# Substitutions at the interface of a minibinder with a UPAR/Ly6 domain

The starting design was a helical minibinder of 94 residues, modelled against a UPAR/Ly6 domain-containing protein from Anabas testudineus.

Target sequence: MKTVILALLVLLVVNQSEGLRCRCGGKKICSSPIETCTRLADACGSIIITAGSMPSFSRGCVSSRDCMRMNYPGISSCHSCGFDLCN

Starting design: SLRRLIELLERFIEAMRRERFDEGLRFLDEVVRVGEREPRVSPRLKRQFRAFRENFQEFVEDDDDSEESIPTMVGLFINVAEALINAVREILHN

The two are predicted to dock like this:
């Protein structure tokens, strides 16, 4: 009883440790349309570069801190979210 | 001249790849100066040159030392510079 409950808890923890999954694309070079984030990237990001003649877009794993630093009026913006495939 | 703007922005990209941020900022200072004097550069593009320079200066002056953030932020600034190069090339080829 206690051993089975502990084993189930360990399996749940192991299954949860793969990291956040985010869409990857746009100007970002991606090996796959879905990437699994490293521990350093806690969010899925959507980045718009508004500088130049036409906007460009990219999506991928990002730290929420870096995303907040990417909001430069007239130049770029970033939005982040914290659950799988939310971008 | 428009070609000089492109050359300066390309020099900025090279400085970013070598993580020479002080040199990058000096190249952006020149981009702003040359752009202000260039009659074929629209007021919107002049504002973008100024905003780029100011935003990059804030990045350079930030005390955040996270080595994990540097490749991400360098990538952003390179992408911005490329977008601006393309805009200047469109002017040059009209």
């Amino acid at each position: 009883m206690k051993t089975v409950i502990l084993a189930l808890l360990v399996l749940l923890v192991v299954n949860q440790s793969e990291g956040l999954r985010c869409r990857c694309g746009g100007k970002k070079i991606c090996s796959s349309p879905i990437e699994t984030c490293t521990r350093l990237a806690d969010a899925c990001g959507s980045i718009i570069i508004t500088a130049g003649s036409m906007p460009s877009f990219s999506r991928g794993c990002v730290s929420s801190r870096d995303c907040m630093r990417m909001n430069y009026p007239g130049i770029s913006s970033c939005h982040s979210c914290g659950f799988d495939l939310c971008n | 001249s428009l070609r000089r703007l492109i050359e300066l922005l390309e020099r900025f990209i090279e400085a970013m790849r070598r993580e020479r941020f002080d040199e990058g900022l000096r190249f952006l200072d020149e981009v702003v100066r040359v752009g202000e004097r260039e009659p074929r550069v629209s007021p919107r593009l002049k504002r973008q040159f100024r905003a780029f320079r100011e935003n990059f200066q804030e990045f350079v002056e930030d005390d955040d030392d996270s080595e994990e953030s540097i490749p991400t932020m360098v990538g952003l600034f390179i992408n911005v510079a490329e977008a601006l190069i393309n805009a200047v090339r469109e002017i040059l080829h009209n």

The binder presented helices 3 and 4 and their connecting loop to the target. On helix 4, Met73, Leu76, Asn79 and Val80 covered a largely hydrophobic patch formed by target Ile49, Met70, Tyr72 and Ile75. On helix 3, Arg44 and Gln48 hydrogen-bonded to the target backbone around Gly52. In the binder's acidic loop, Asp62 and Asp64 paired with target Arg69 and Arg65, respectively.

Each mutant was made from the best design so far, called the template. All structures were computed, and every change in binding described here is a prediction rather than a measurement. Residues belong to the binder unless marked as the target's.

## 1. A51N+E68Y

Ala51 in helix 3 touched target Ile75, and Glu68 in the loop lay against target Leu40. The mutant ranked better and became the template. Asn51 added contact with target Tyr72 and a hydrogen bond to the backbone of target Pro73. Tyr68 stayed on the leucine, plausibly a better partner for a ring than for a carboxylate. Either substitution could have supplied the gain.

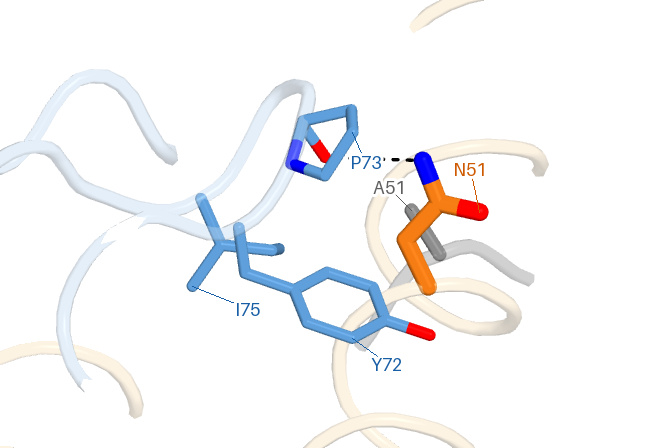
A51N beside target Tyr72, Pro73 and Ile75, with the old side chain gray, the new one orange and target residues blue. The close-ups each come from a single predicted structure, whose polar contacts are dashed; only those that persist from model to model count as bonds in the text.

## 2. M16L+Q48D+V80I

Met16 in helix 1 had no steady target contact, Gln48 bonded to the backbone of target Thr50, Gly52 and Gly74, and Val80 touched target Ile75. The combination was predicted to be damaging. Leu16 remained outside the interface and Ile80 added target Ile49, but Asp48 bonded only to target Gly52. Aspartate's shorter reach may have contributed.

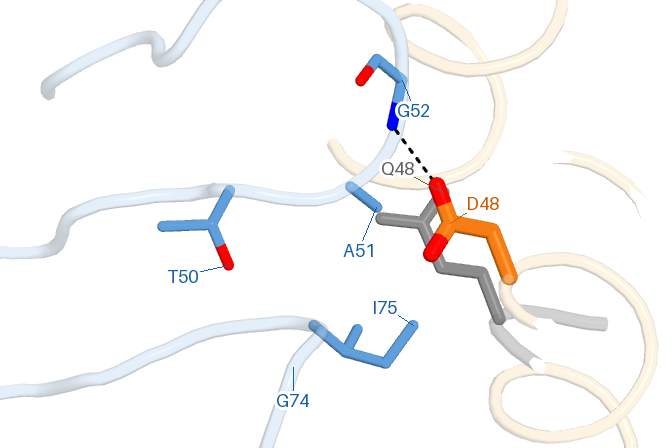
Q48D with target Thr50, Gly52 and Gly74.

## 3. D65E+Y68E+N79K

Loop residue Asp65 formed a salt bridge with target Arg69, while Tyr68 and Asn79 rested on target Leu40 and Ile49. This mutant ranked far worse. Glu65 preserved the bridge, Glu68 only grazed the leucine, and Lys79 stayed on the isoleucine. Either new charge beside a hydrophobic residue could have been costly.

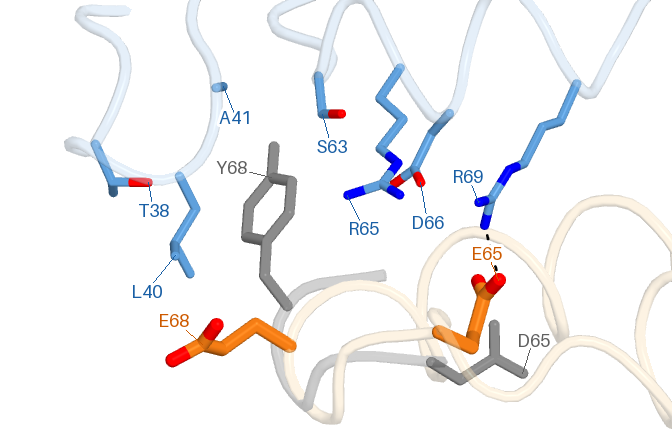
Y68E and D65E near target Leu40, Arg65 and Arg69.

## 4. M73Y

Met73 in helix 4 lay among target Asp66, Arg69 and Met70. Tyrosine here was expected to hurt. It lost the arginine contact, although Leu76 and Phe77 now reached target Tyr72. A rigid ring probably followed this surface less closely than flexible methionine.

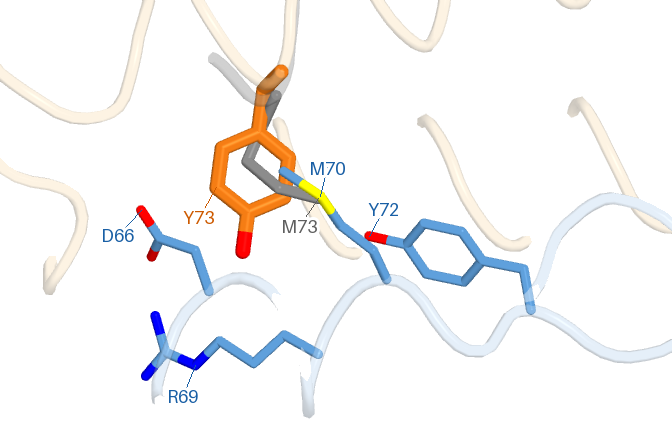
M73Y among target Asp66, Arg69 and Met70.

## 5. N79L

Asn79 in helix 4 contacted target Ile49. Its replacement by leucine was predicted to be severely damaging. Leu79 still met the isoleucine, but Leu76 no longer did, and Asn51 lost its hydrogen bond to the target. Leucine may have shifted how the helices sat, despite its apparent match to a hydrophobic neighbour.

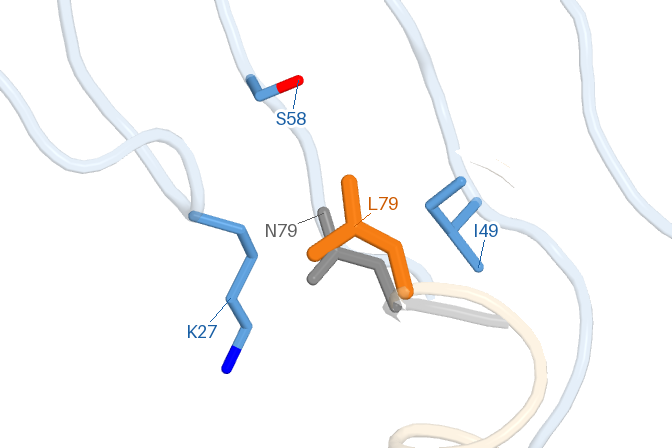
N79L with target Lys27, Ile49 and Ser58.

## 6. S1G+N51G+D65L

Ser1 made no lasting target contact, Asn51 engaged target Tyr72, Pro73 and Ile75, and Asp65 paired with target Arg69. Together the substitutions were predicted to be advantageous, and all were carried forward.

Gly1 stayed clear of the target, Gly51 made only glancing contact, and Leu65 lay against the arginine. Tyr68 gained a hydrogen bond to the backbone of target Cys61. Removing bulk from helix 3 or charge from the loop may have improved the fit, but their effects were not separated.

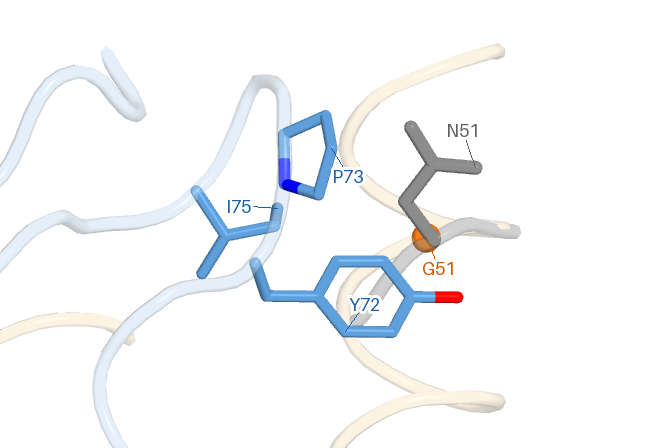
N51G beside target Tyr72, Pro73 and Ile75.

## 7. L76F

Leu76 in helix 4 sat on target Ile49 and Met70. Phenylalanine was predicted to be tolerated, without a gain, so the template stood. The ring additionally reached target Ile47 and Ser76, while Asn79 lost target Ile49. The patch apparently had room for a larger hydrophobic group, with new contacts offsetting lost ones.

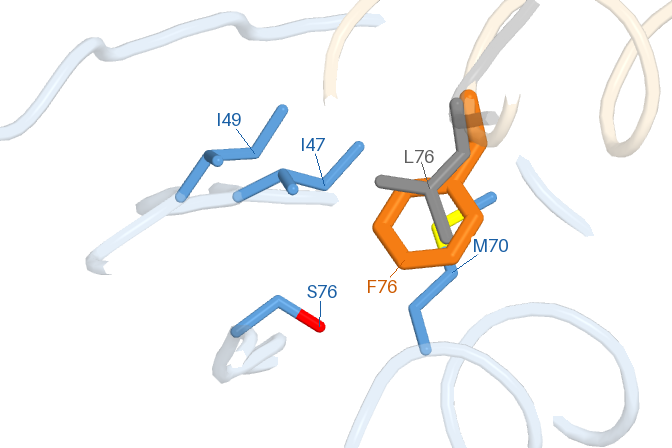
L76F with target Ile47, Ile49, Met70 and Ser76.

## 8. M73E+L76Q

Met73 touched target Asp66, Arg69 and Met70, and Leu76 spanned target Ile49 and Met70. The pair of substitutions was expected to hurt greatly. Glu73 formed a salt bridge with the arginine but brought its negative charge near the aspartate, and Gln76 lost the isoleucine. Repulsion and poorer hydrophobic cover were both plausible causes.

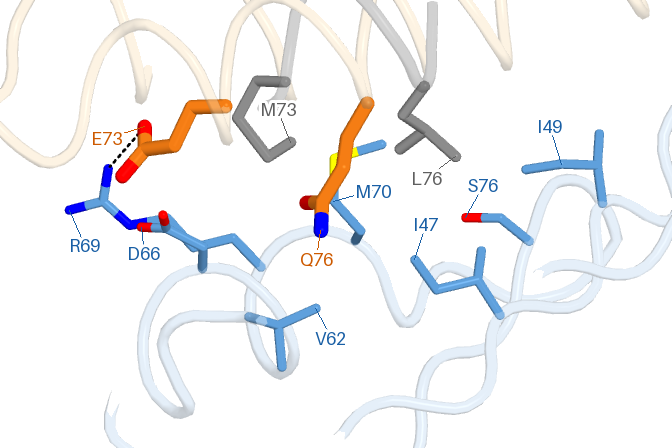
M73E+L76Q facing target Ile49, Asp66, Arg69 and Met70.

## 9. R44N

Arg44 in helix 3 hydrogen-bonded to the backbone of target Thr50 and Gly52. The mutant ranked about level with the template and was not adopted. Asn44 had no persistent target contact, which suggested that the arginine's bonds added little, perhaps because water could replace them.

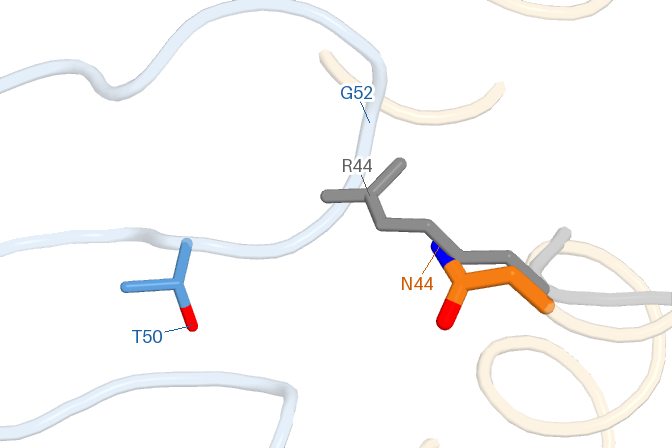
R44N with target Thr50 and Gly52.

## 10. S69V+N79D+L84G

Ser69 in the loop hydrogen-bonded to target Asp66, while Asn79 and Leu84 in helix 4 touched target Ile49 and Ala51. The mutant ranked far worse. It could not be placed reliably on the target, so no new contacts could be read. Loss of the serine hydroxyl, charge beside the hydrophobic patch and a helix-weakening glycine were all possible reasons.

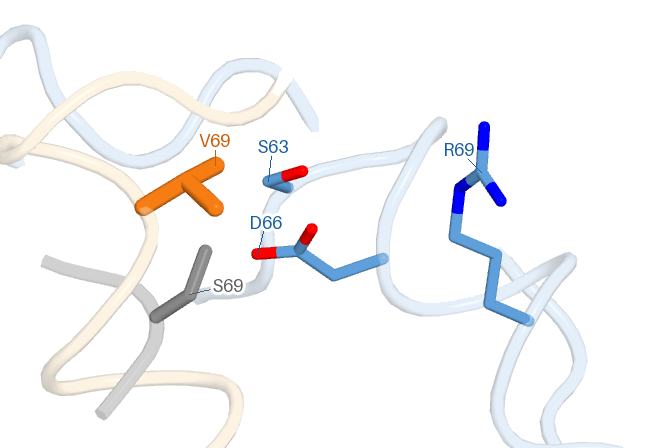
S69V with target Ser63, Asp66 and Arg69.

## 11. Y68D

Tyr68 lay on target Leu40 and Ala41 and bonded to the backbone of target Cys61. Aspartate was predicted to be damaging. It retained only the leucine contact, and the salt bridge from Asp64 to target Arg65 disappeared. The large ring had probably helped to position the loop.

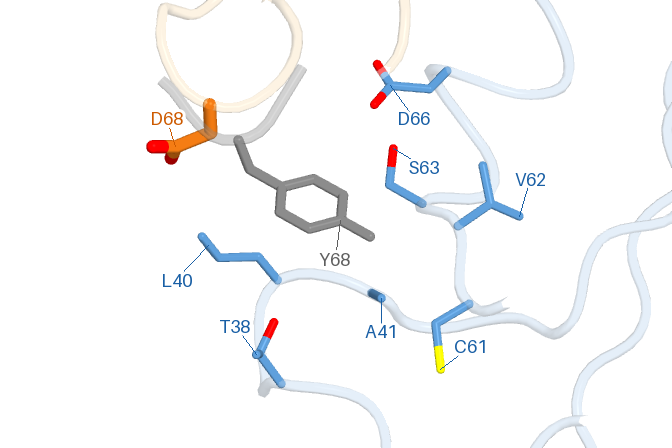
Y68D near target Leu40, Ala41 and Cys61.

## 12. Q48D+S69E+L84S

Gln48 bonded to the backbone of target Gly52 and Gly74, Ser69 bonded to target Asp66, and Leu84 covered target Ala51. These substitutions were expected to hurt badly, and no trustworthy arrangement of the complex emerged. Glu69 might have repelled the target aspartate, although shortening either of the other side chains could also have mattered.

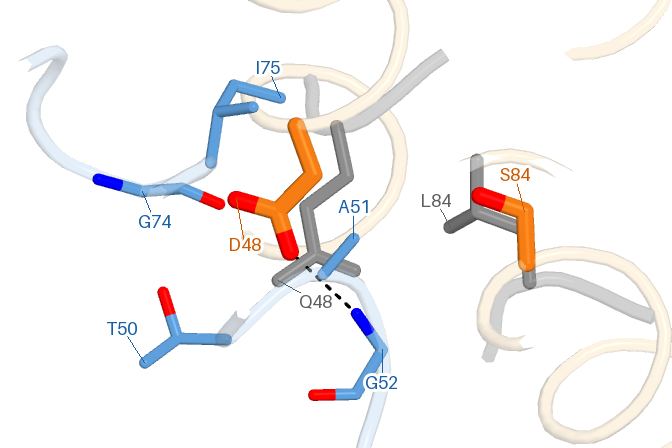
Q48D and L84S around target Ala51, Gly52 and Gly74.

## 13. A87F

Ala87, late in helix 4, sat against target Gly52. With phenylalanine the design ranked worse. The ring also touched target Ser53, but Arg44 and Gln48 lost their bonds to target Thr50 and Gly74, respectively. Its bulk may have prevented a close approach to the target loop.

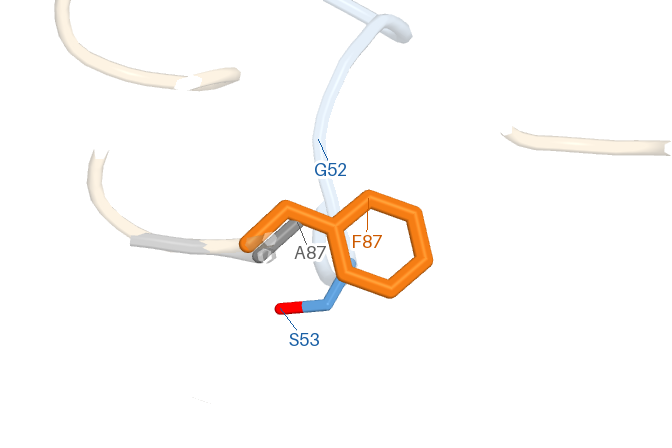
A87F beside target Gly52 and Ser53.

## 14. Y68T

Tyr68 linked the binder loop to target Leu40, Ala41 and Cys61. Threonine was expected to hurt. It made no stable target contact, and Asp64 again parted from target Arg65. A hydroxyl on a short side chain seemed unable to replace tyrosine's reach and surface.

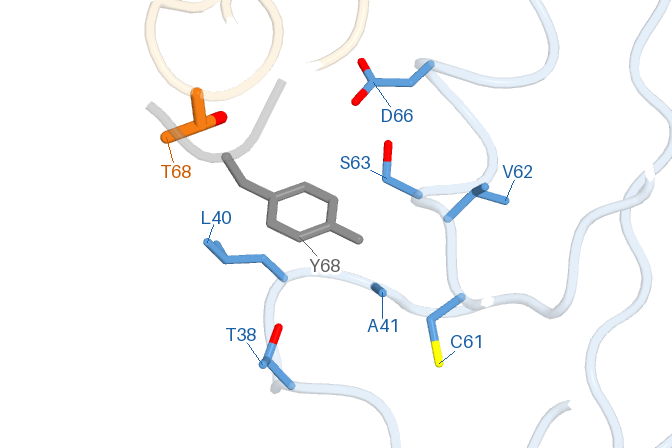
Y68T with target Leu40, Ala41 and Cys61.

## 15. E54Q+Y68H+V80D

Glu54 in helix 3 brushed target Tyr72, Tyr68 engaged target Leu40, Ala41 and Cys61, and Val80 rested on target Ile49 and Ile75. The combination was predicted to be highly damaging, and the binder's placement became uncertain. Burying Asp80 against the isoleucines was a likely penalty, though it was not tested alone.

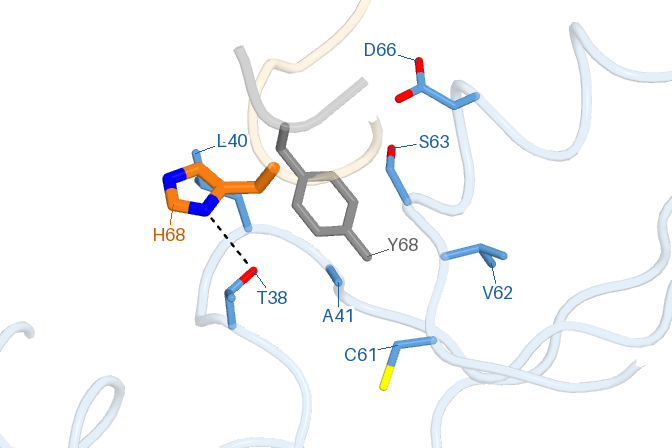
Y68H with target Leu40, Ala41 and Cys61.

## 16. Q48T

Gln48 touched target Ala51 and hydrogen-bonded to the backbone of target Gly52 and Gly74. This single substitution ranked far worse. Thr48 kept only the alanine contact, Arg44 lost its bonds, and Ala87 left target Gly52. Glutamine's long reach and terminal amide appeared to secure this whole end of the interface.

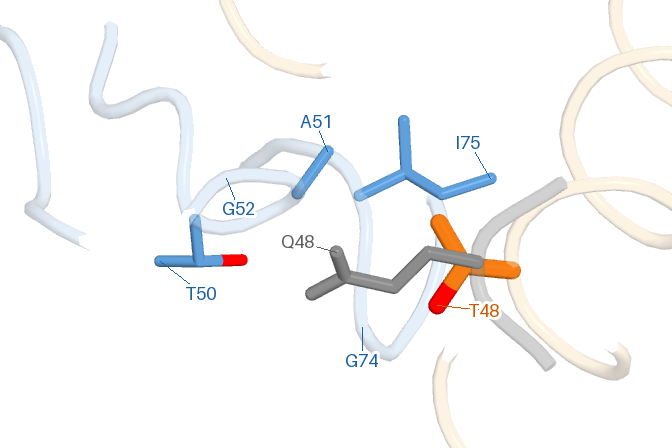
Q48T among target Ala51, Gly52 and Gly74.

## 17. N55M+Y68E+S69D

Asn55 in helix 3 touched target Tyr72, Tyr68 met target Leu40, Ala41 and Cys61, and Ser69 bonded to target Asp66. The net effect was predicted to be neutral, leaving the template unchanged. Met55 spread across target Met70, Tyr72 and Ile75, while Glu68 kept only the leucine. Asp69 paired with target Arg65 and Arg69 but lay near the like charge of target Asp66. Gains and losses may have cancelled.

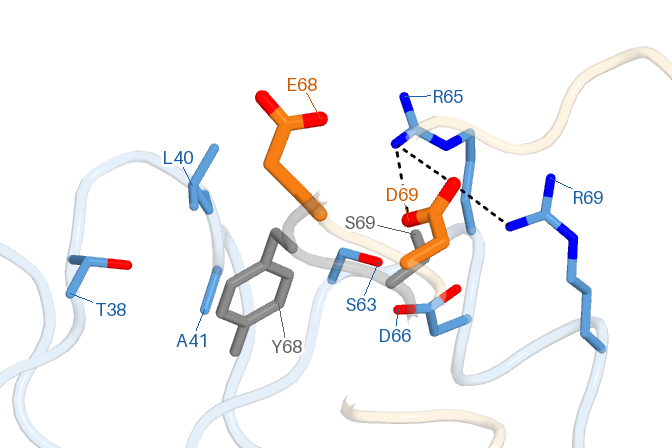
Y68E and S69D near target Leu40, Arg65, Asp66 and Arg69.

## 18. G51V

Gly51 scarcely contacted target Tyr72 and Ile75. Valine was expected to hurt substantially. It met the isoleucine, but in the loop Asp64 lost its salt bridge and Tyr68 lost target Ala41 and Cys61. Because alanine and asparagine had both fitted earlier templates, valine's branching next to the backbone may have been the obstacle.

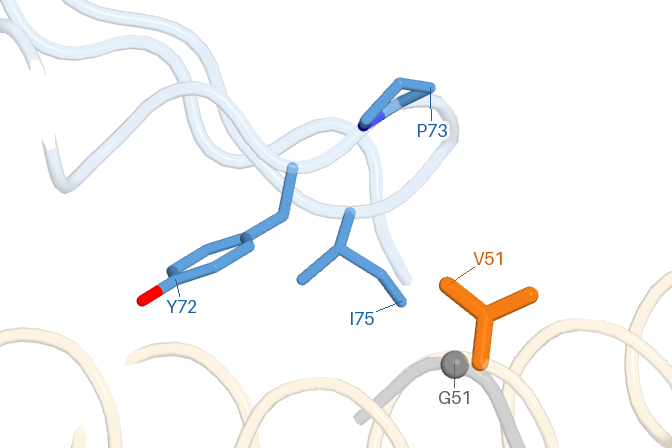
G51V beside target Tyr72, Pro73 and Ile75.

## 19. N55M

Asn55 contacted only target Tyr72. Introduced alone, methionine was expected to help, and it was kept. Met55 added target Met70 and Ile75, and Glu58 gained a salt bridge with target Arg69. The long nonpolar side chain probably covered the hydrophobic patch more fully, outweighing lost contacts at Gln48, Leu65 and Tyr68. This also suggested that Y68E+S69D had masked its benefit in mutant 17.

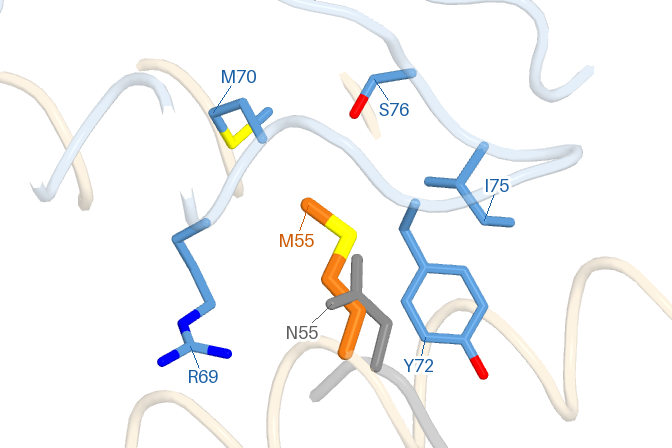
N55M with target Arg69, Met70, Tyr72 and Ile75.

## The final design and the target's preferences

Mutant 19 was the best overall, differing from the start by S1G+A51G+N55M+D65L+E68Y. It ranked far better than the starting design, and its interface was predicted with confidence.

Final design: GLRRLIELLERFIEAMRRERFDEGLRFLDEVVRVGEREPRVSPRLKRQFRGFREMFQEFVEDDDLSEYSIPTMVGLFINVAEALINAVREILHN

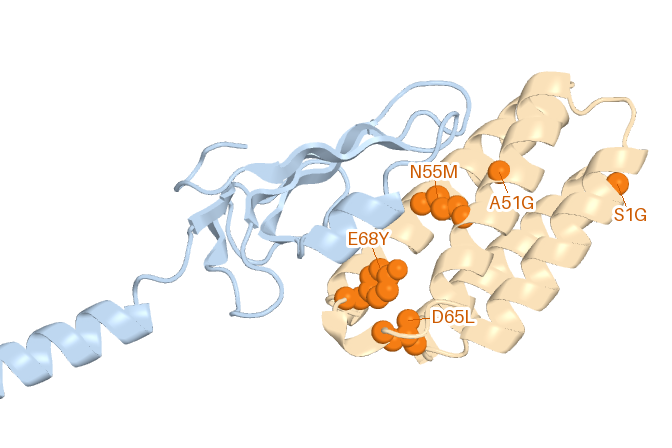
The final complex, with the target pale blue, the binder pale orange and side chains that differ from the start shown as orange spheres.

The predictions favored nonpolar cover over target Ile47, Ile49, Met70, Tyr72 and Ile75, supplied by binder Met55, Met73, Leu76 and Val80. Flexible methionine suited positions 55 and 73, while position 76 also accepted phenylalanine. Near target Gly52, they favored a long hydrogen-bonding glutamine at 48 and a small residue at 87, whereas Arg44 was replaceable.

In the loop, tyrosine was preferred to short side chains at 68, although its partners varied and it finally lay against target Arg65, Asp66 and Arg69. Binder Glu58 and Asp62 complemented those arginines. Glycine at 51 and leucine at 65 were supported only as part of a group.

The predictions argued against valine at 51, tyrosine at 73, leucine in place of Asn79 and a ring at 87. Less directly, the combined mutants cautioned against polar or charged residues at 73, 76 and 80, and against trimming Leu84. Added hydrophobic bulk was favored where it extended cover of the central patch, as at position 55, but not simply wherever the target lay close.